# Mutating an antibody Fv against a Trametes EF-hand protein

An arginine, the first of an adjacent pair on a loop, stood out at this site on an EF-hand domain-containing protein from Trametes. In the starting Fv it met both a tyrosine and an aspartate of VH. Nearby lay strands rich in arginine and lysine, and one face of a helix.

Target sequence: MSFYLKHRNFKVMASIFKISTGDRHSIRWEDFVHTMSALGFRYSTNKGSQRTFKPRRSELKPNFRCHEERQLDAYRQDVIAPKLTAHFGWTASSFKLKQ

Starting Fv: VH: QVQLPESGPRLVKPSETLSLTCSVSGESISSIHATNTWIRQHPGKGLEWIGNIYFGGDADYSPSLKTRLTISIDTSKNQFYLRLNSATAADTAVYYCARTGNQYNKDTGTDEYSAVWGQGTTVTVSS VL: DIVMTQSPLSLPVTPGEPASISCRSSQSLVDSDGIIELDWYLQKPGQSPQLLIYLASNRYSGVPDRFSGSGSGTYFTLKISRVEAEDVGVYYCMQEQFDPYTFGQGTKVEIK

Co-folded model of the target and the binder:
């Protein structure tokens, strides 16, 4: 299944999944949250720095939990990418720029 | 101090659109640490969740209202909105807006949980 | 939808005595990480609801320590260790673990 994302959101996933060499850039937490919302997740703040992304009305997708980071630098993106793959099966091929 | 006054027409004719505004003061509606929510309370009854809207403009709707319901946000005005089409007498209620969420301070190791509700506005749907 | 069932629906109390309100969910509110999005609200006469307890057991800022929440799975309890006259109103549990968010039907607490 492919997601078609507007430029702002596509750049976030392109950096996380290394869709092209040189796309890597630091990601503000707010932009990550906005992108996850566009992918069909509501954002919940629980306690501490823990954050939950819950699929909207989909029993087939698990919740995704992670700690908030002010910026997702390259290291943090390399940590989160395999977690997203393990939870949702997402890869670089999952995301396409919306025309 | 955060305040959430609700506003809009208090009398709505059947089949017309119920429209309300929640005006947020004392903090930015663009804060990602809070969820914007509409709740209603029918006369003499309990509370019913209507829906949420998130800072990026996506919304979740109660399934019982979804076909008639639009929730929207305008971050430049620091407001979020409720539109309920095809109103009936069953939509007569007190309508509340609320903002809830947790902002964690890593420097102090403390949670700053916030739950602010508006004062509520009564909407009557009647001929 | 998750149905939240409160008991009792009416609770006359004597000031100074303990009180307890229960809330049952039609399915477990515990996810794989042990987070329980179950809240307790008090709506005093003529007022908007105010948060007392969030995430099943955390007291909201400014809420007296005579209020406590507990429970897991499908059964949750709000306790007031020593009821005061200002505690009258309708108490609601609410779950936000699953859409749609749902409230219990309310427990009216009033002085005998």
């Amino acid at each position: 299944m492919s997601f078609y994302l507007k430029h702002r959101n596509f750049k976030v996933m392109a950096s996380i999944f290394k869709i092209s060499t040189g796309d890597r850039h630091s990601i503000r937490w707010e932009d990550f949250v906005h992108t996850m919302s566009a992918l069909g997740f509501r954002y919940s703040t629980n306690k501490g720095s823990q954050r939950t992304f819950k699929p909207r009305r989909s029993e087939l997708k698990p919740n995704f939990r992670c700690h908030e980071e002010r910026q997702l630098d390259a290291y943090r993106q390399d940590v989160i990418a395999p977690k997203l793959t393990a939870h949702f099966g997402w890869t670089a091929s999952s995301f396409k720029l919306k025309q | 101090q955060v305040q959430l006054p609700e506003s809009g027409p208090r009398l709505v004719k059947p089949s017309e659109t119920l429209s309300l505004t929640c005006s947020v003061s004392g903090e930015s509606i663009s804060s990602i640490h809070a969820t914007n929510t509409w709740i209603r309370q029918h006369p003499g009854k309990g509370l019913e969740w209507i829906g949420n809207i998130y800072f990026g403009g996506d919304a979740d709707y109660s399934p019982s209202l979804k076909t008639r319901l639009t929730i929207s946000i305008d971050t430049s005005k620091n407001q979020f909105y409720l539109r309920l089409n095809s109103a009936t007498a069953a939509d007569t209620a007190v309508y509340y807006c609320a903002r809830t969420g947790n902002q964690y301070n890593k420097d102090t190791g403390t949670d700053e949980y916030s739950a602010v509700w508006g004062q509520g506005t009564t909407v009557t749907v009647s001929s | 939808d998750i149905v939240m069932t409160q008991s009792p629906l009416s609770l006359p109390v004597t000031p100074g005595e303990p009180a307890s309100i229960s809330c049952r969910s039609s399915q477990s509110l515990v996810d794989s990480d042990g987070i329980i999005e179950l809240d307790w609200y008090l709506q005093k006469p003529g007022q908007s609801p105010q948060l007392l307890i969030y995430l099943a057991s955390n007291r909201y800022s400014g809420v007296p320590d005579r209020f406590s929440g507990s429970g897991s799975g499908t059964y949750f309890t709000l306790k007031i260790s020593r009821v005061e006259a200002e505690d009258v109103g309708v108490y609601y549990c609410m779950q936000e673990q699953f859409d749609p968010y749902t409230f219990g039907q309310g427990t009216k607490v009033e002085i005998k």

All structures and binding changes here were predicted by computation, not observed in experiments. Numbering is sequential along each chain, with binder residues marked VH or VL. Each variant was built on the best design so far, called the reference, and compared with it.

## 1. VH N102P

VH N102P, in CDR-H3, was predicted to impair binding. The asparagine had rested against target T45 and hydrogen-bonded to it through the backbone. Proline lacks an amide hydrogen and restricts the backbone, which may have disturbed this pairing, but the variant could not be placed reliably.

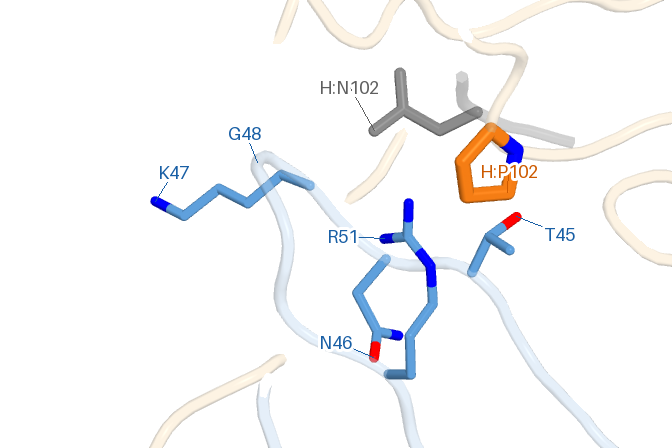
VH N102P laid onto the reference pose near target T45, N46 and K47, with the old side chain gray, the new one orange and target residues blue. These views use one predicted model apiece and draw its polar contacts as dashes; the text counts only contacts that most of the models share.

## 2. VH H33Q + VH K106E

Computed binding went down with VH H33Q + VH K106E. The CDR-H1 histidine had only grazed target T45, R51 and E68, and the CDR-H3 lysine had no lasting contact. With the new pose uncertain, these sparse contacts did not explain the loss, and neither mutation could be singled out.

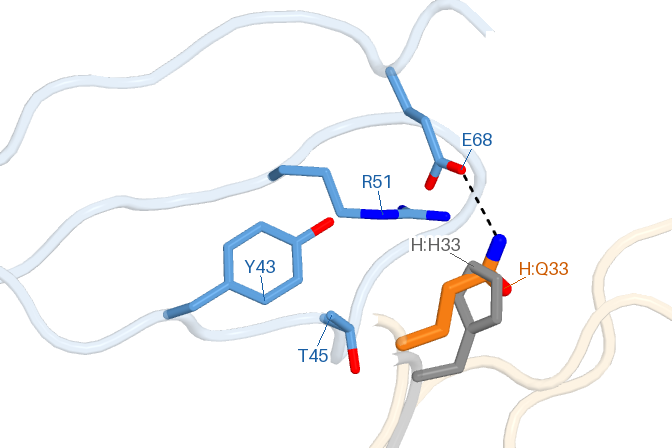
VH H33Q with target Y43, T45, R51 and E68.

## 3. VH D111N

The predicted effect of VH D111N, in CDR-H3, was negative. The aspartate had lain against target K47 and hydrogen-bonded to the backbone of target G48. No dependable pose emerged, but since asparagine is similar in size, the lost charge beside the lysine was a plausible cause.

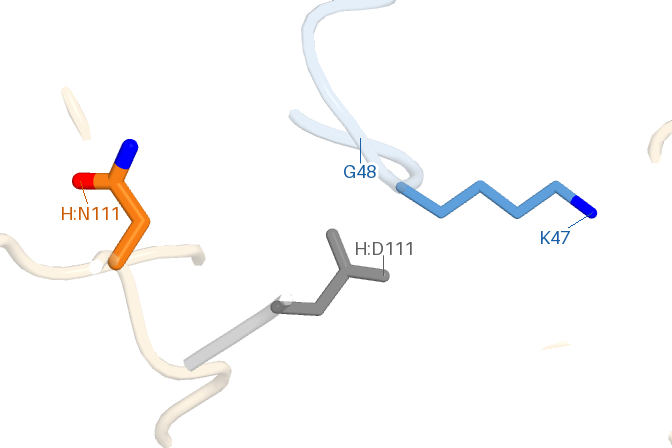
VH D111N laid onto the reference pose beside target K47 and G48.

## 4. VH I32V

VH I32V, in CDR-H1, was expected to reduce affinity. Isoleucine had packed between target E30 on the helix and target Y43 on a strand. Valine, a carbon smaller, may have filled that space less well, though its placement was unresolved.

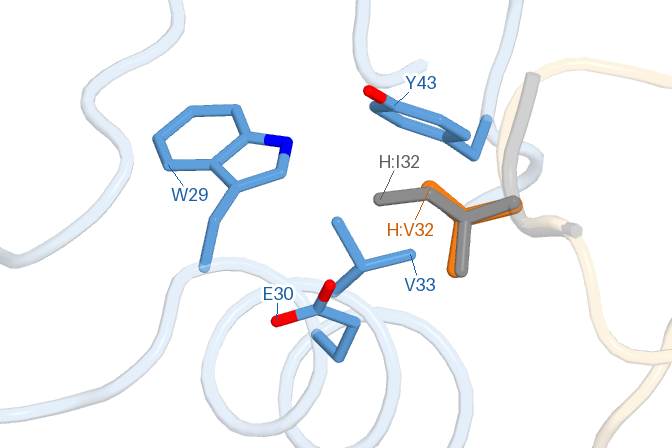
VH I32V among target W29, E30, V33 and Y43.

## 5. VH I32L + VL E96D

Together, VH I32L + VL E96D were predicted to impair binding. The first reshaped the side chain that had touched target E30 and Y43. The second shortened a CDR-L3 residue whose backbone had hydrogen-bonded to target R42. The model gave no trustworthy pose, and the effects could not be separated.

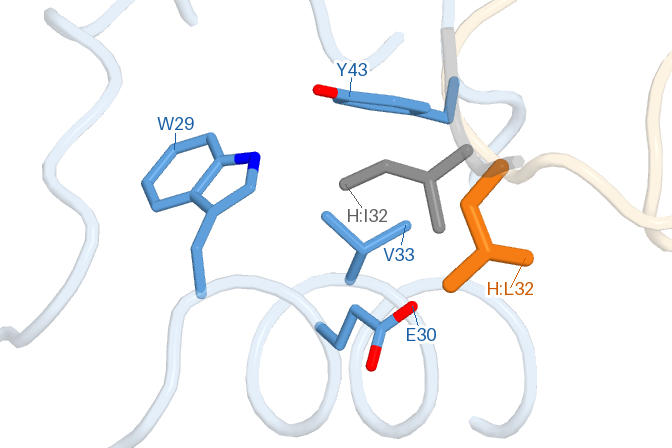
VH I32L with target W29, E30, V33 and Y43.

## 6. VL I35D + VL Y101W

Computed binding went up sharply with VL I35D + VL Y101W. In CDR-L1, an isoleucine that had only brushed target N46 and R65 became an aspartate salt-bridged to target K54. In CDR-L3, the tyrosine's packing and hydrogen bond with target R42 disappeared, and tryptophan found no steady partner. Elsewhere, VH N102 gained a hydrogen bond to the backbone of target T45, and VL S32 to that of target N63.

The new charge pair seemed the likelier source of the gain, but neither mutation was tested alone. Both were carried forward in the new reference.

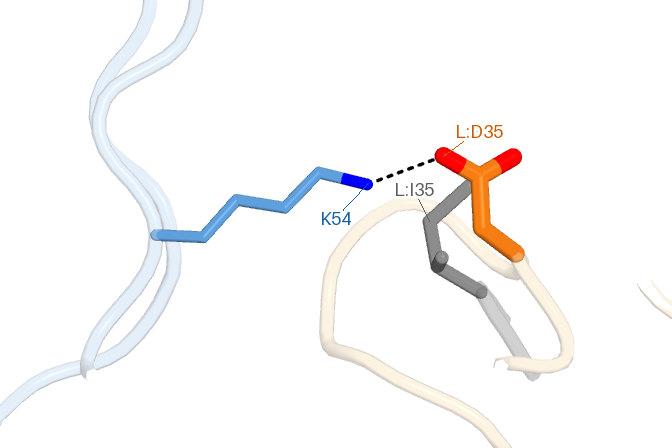
VL I35D beside target K54, with the previous binder laid onto the new pose.

## 7. VH G56N

VH G56N, in CDR-H2, was expected to reduce affinity greatly. The glycine backbone had hydrogen-bonded to target H34 on the helix. A side chain may have hindered that close approach or changed the loop's shape, although the variant's pose was too uncertain to tell.

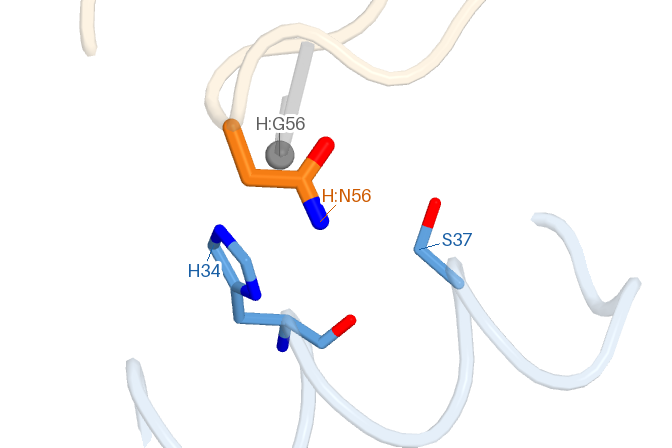
VH G56N laid onto the reference pose near target H34 and S37.

## 8. VL Q97S

For VL Q97S, in CDR-L3, the predicted effect was strongly negative. The glutamine had made only glancing contact with target R42, P55 and R56, and the serine variant had no reliable pose. The contacts did not account for so large a loss; a role in shaping the loop was one possibility.

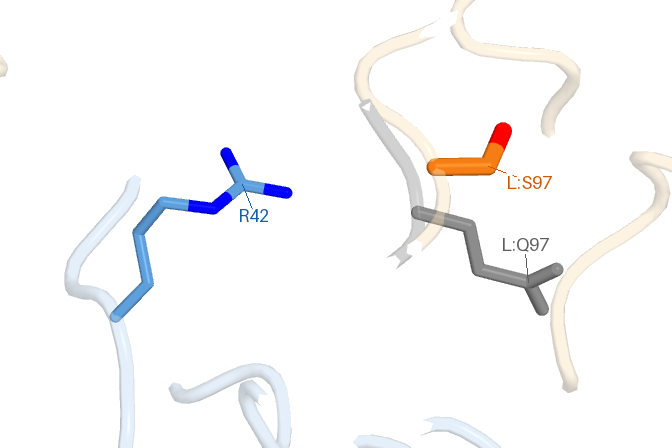
VL Q97S next to target R42.

## 9. VH G56N + VL D33N

VH G56N + VL D33N was predicted to impair binding severely. Besides replacing the glycine at target H34, it neutralized a CDR-L1 aspartate that had salt-bridged to target R65, hydrogen-bonded to target N63 and packed against both. The complex could not be modelled with confidence. Because VH G56N alone had caused a large drop, the cost of VL D33N remained unknown.

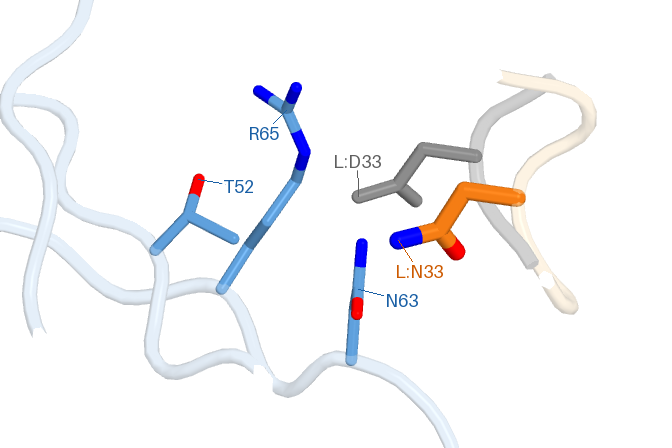
VL D33N laid onto the reference pose near target T52, N63 and R65.

## 10. VH D60R

With VH D60R, in CDR-H2, computed binding went down. The aspartate had formed salt bridges with the target's loop arginines, R56 and R57. The new arginine still leaned on target R56 but brought positive charge close to both, probably turning attraction into repulsion.

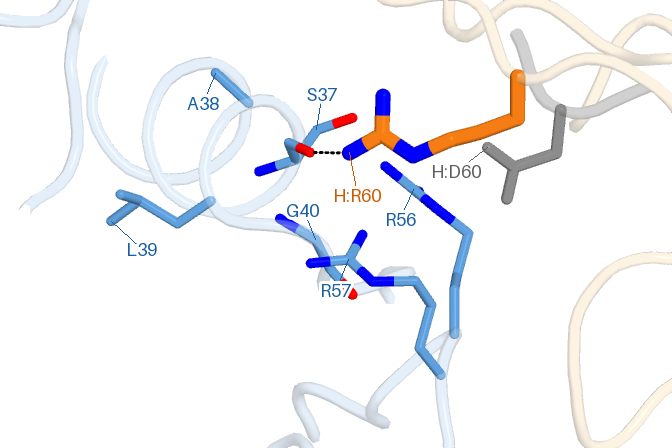
VH D60R with target R56, R57 and the stretch from S37 to G40.

## 11. VH G56H

VH G56H had a strongly negative predicted effect. Histidine packed against target H34 and S37, but the glycine's backbone hydrogen bond was gone, as was the salt bridge from VH D60 to target R57. Taken with the asparagine result, this suggested that CDR-H2 needed glycine's small size or flexibility to sit against the helix.

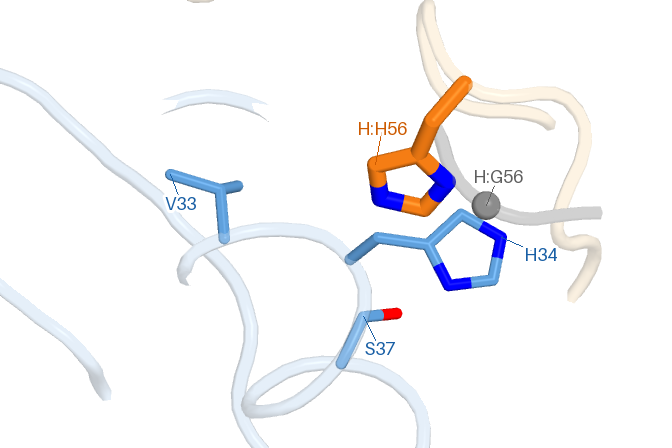
VH G56H with target V33, H34 and S37.

## 12. VL D31T

VL D31T, in CDR-L1, was expected to reduce affinity. The aspartate had held a salt bridge to target K54 and a hydrogen bond to target N63, whereas threonine scarcely reached the latter. VH Y54 also lost its packing against target R42. The result fitted a preference for carboxylates around this lysine.

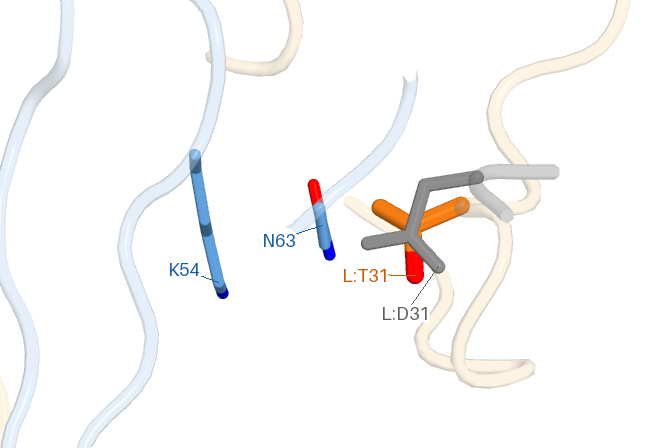
VL D31T near target K54 and N63.

## 13. VH D60E

Computed binding was about unchanged by VH D60E, and the reference was kept. Glutamate retained the salt bridge to target R56 and packed against that residue, but gave up the bridge to target R57. Set beside the arginine variant, this suggested that charge mattered more here than length.

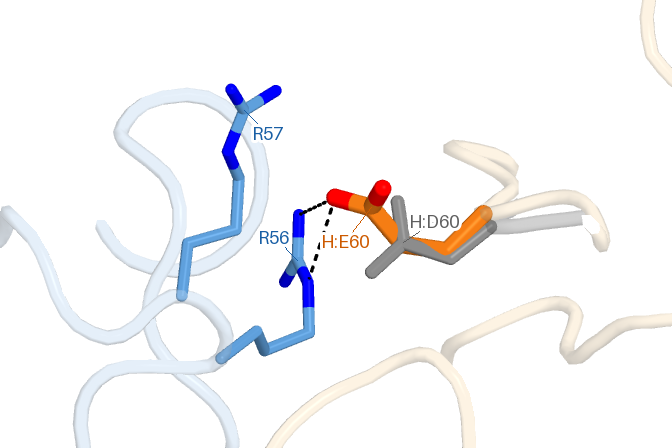
VH D60E beside target R56 and R57.

## 14. VH I32L

On its own, VH I32L was predicted to improve binding, and it joined the reference. Leucine touched target V33 and Y43 just as isoleucine had, so the contacts did not explain the gain. Its branching, farther from the backbone than in isoleucine or valine, may have fitted better. The result cast suspicion on VL E96D in variant 5, although the background had changed since then.

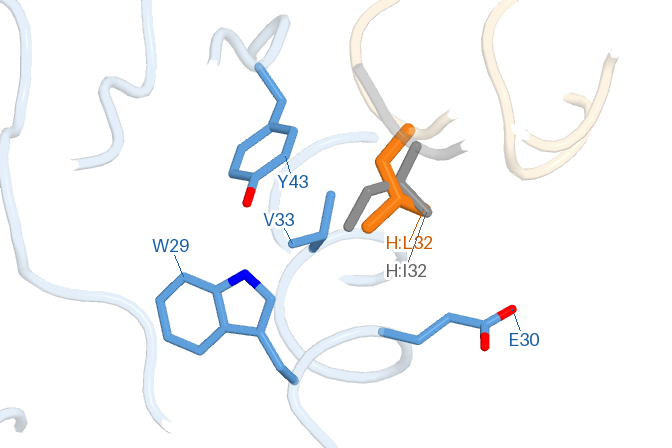
VH I32L among target W29, E30, V33 and Y43.

## 15. VL D99E

VL D99E, in CDR-L3, was expected to enhance affinity, and this variant became the reference. The main-chain hydrogen bond with target R56 persisted, and the longer side chain now lay against that arginine. VL F98 also gained packing against target P55.

These gains apparently outweighed the loss of the salt bridge from VH D60 to target R57, and of packing by VH Y54 against target R42 and by VL S32 against target P62.

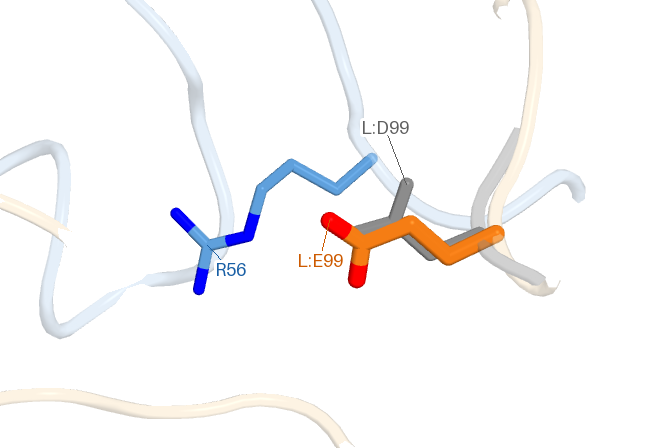
VL D99E next to target R56.

## 16. VL E99Q

The predicted effect of VL E99Q was negative, so glutamate stayed. Glutamine kept both the main-chain hydrogen bond and the packing with target R56, but VL F98 lost contact with target P55. Since glutamate outperformed both the shorter acid and the neutral amide, this position probably benefited from reach and charge together.

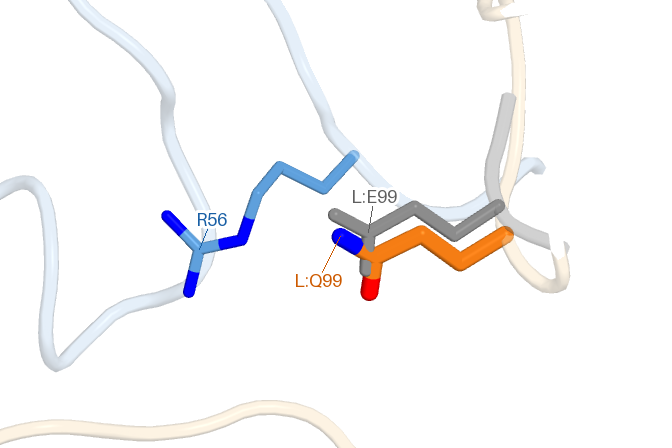
VL E99Q beside target R56.

## The best design

The best design was variant 15, carrying VH I32L + VL I35D + VL D99E + VL Y101W. It was predicted to bind far better than the starting Fv, and its interface was modelled with confidence.

Final Fv: VH: QVQLPESGPRLVKPSETLSLTCSVSGESISSLHATNTWIRQHPGKGLEWIGNIYFGGDADYSPSLKTRLTISIDTSKNQFYLRLNSATAADTAVYYCARTGNQYNKDTGTDEYSAVWGQGTTVTVSS VL: DIVMTQSPLSLPVTPGEPASISCRSSQSLVDSDGDIELDWYLQKPGQSPQLLIYLASNRYSGVPDRFSGSGSGTYFTLKISRVEAEDVGVYYCMQEQFEPWTFGQGTKVEIK

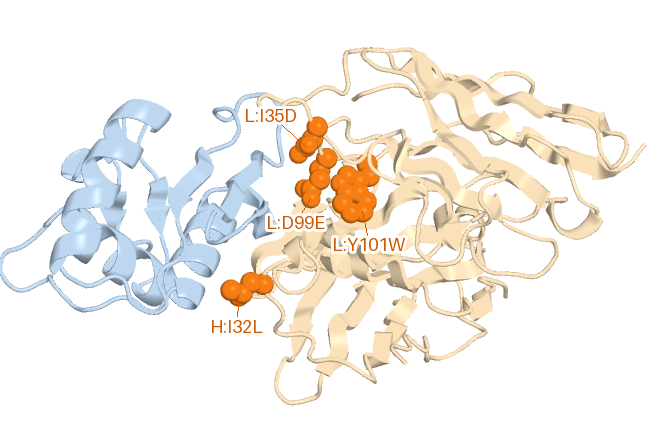
The whole final complex, with the target pale blue, the binder pale orange and side chains that differ from the start as orange spheres.

## What this target wants from a binder

The predictions favored acidic side chains facing the target's basic strands and loop. VL D31, D35 and E37 converged on target K54, with VL E37 also reaching target R42, while VL D33 paired with target R65. Target R56 was met by VH Y54, D58 and D60 and by VL E99. Either acid served at VH 60, whereas glutamate was preferred at VL 99.

Along the helix, the model favored leucine at VH 32, against target E30, V33 and nearby Y43, and glycine at VH 56, next to target H34. Backbone hydrogen bonds from VH Y104 to target T45 and from VL E96 to target R42 tied the Fv to the strand.

The predictions argued against neutralizing VH D111, VL D31 or VL E99, reversing the charge at VH 60, adding a side chain at VH 56, shrinking VH 32 or placing proline at VH 102. They also favored keeping VL Q97, whose light contact with the target did not make it safe to replace.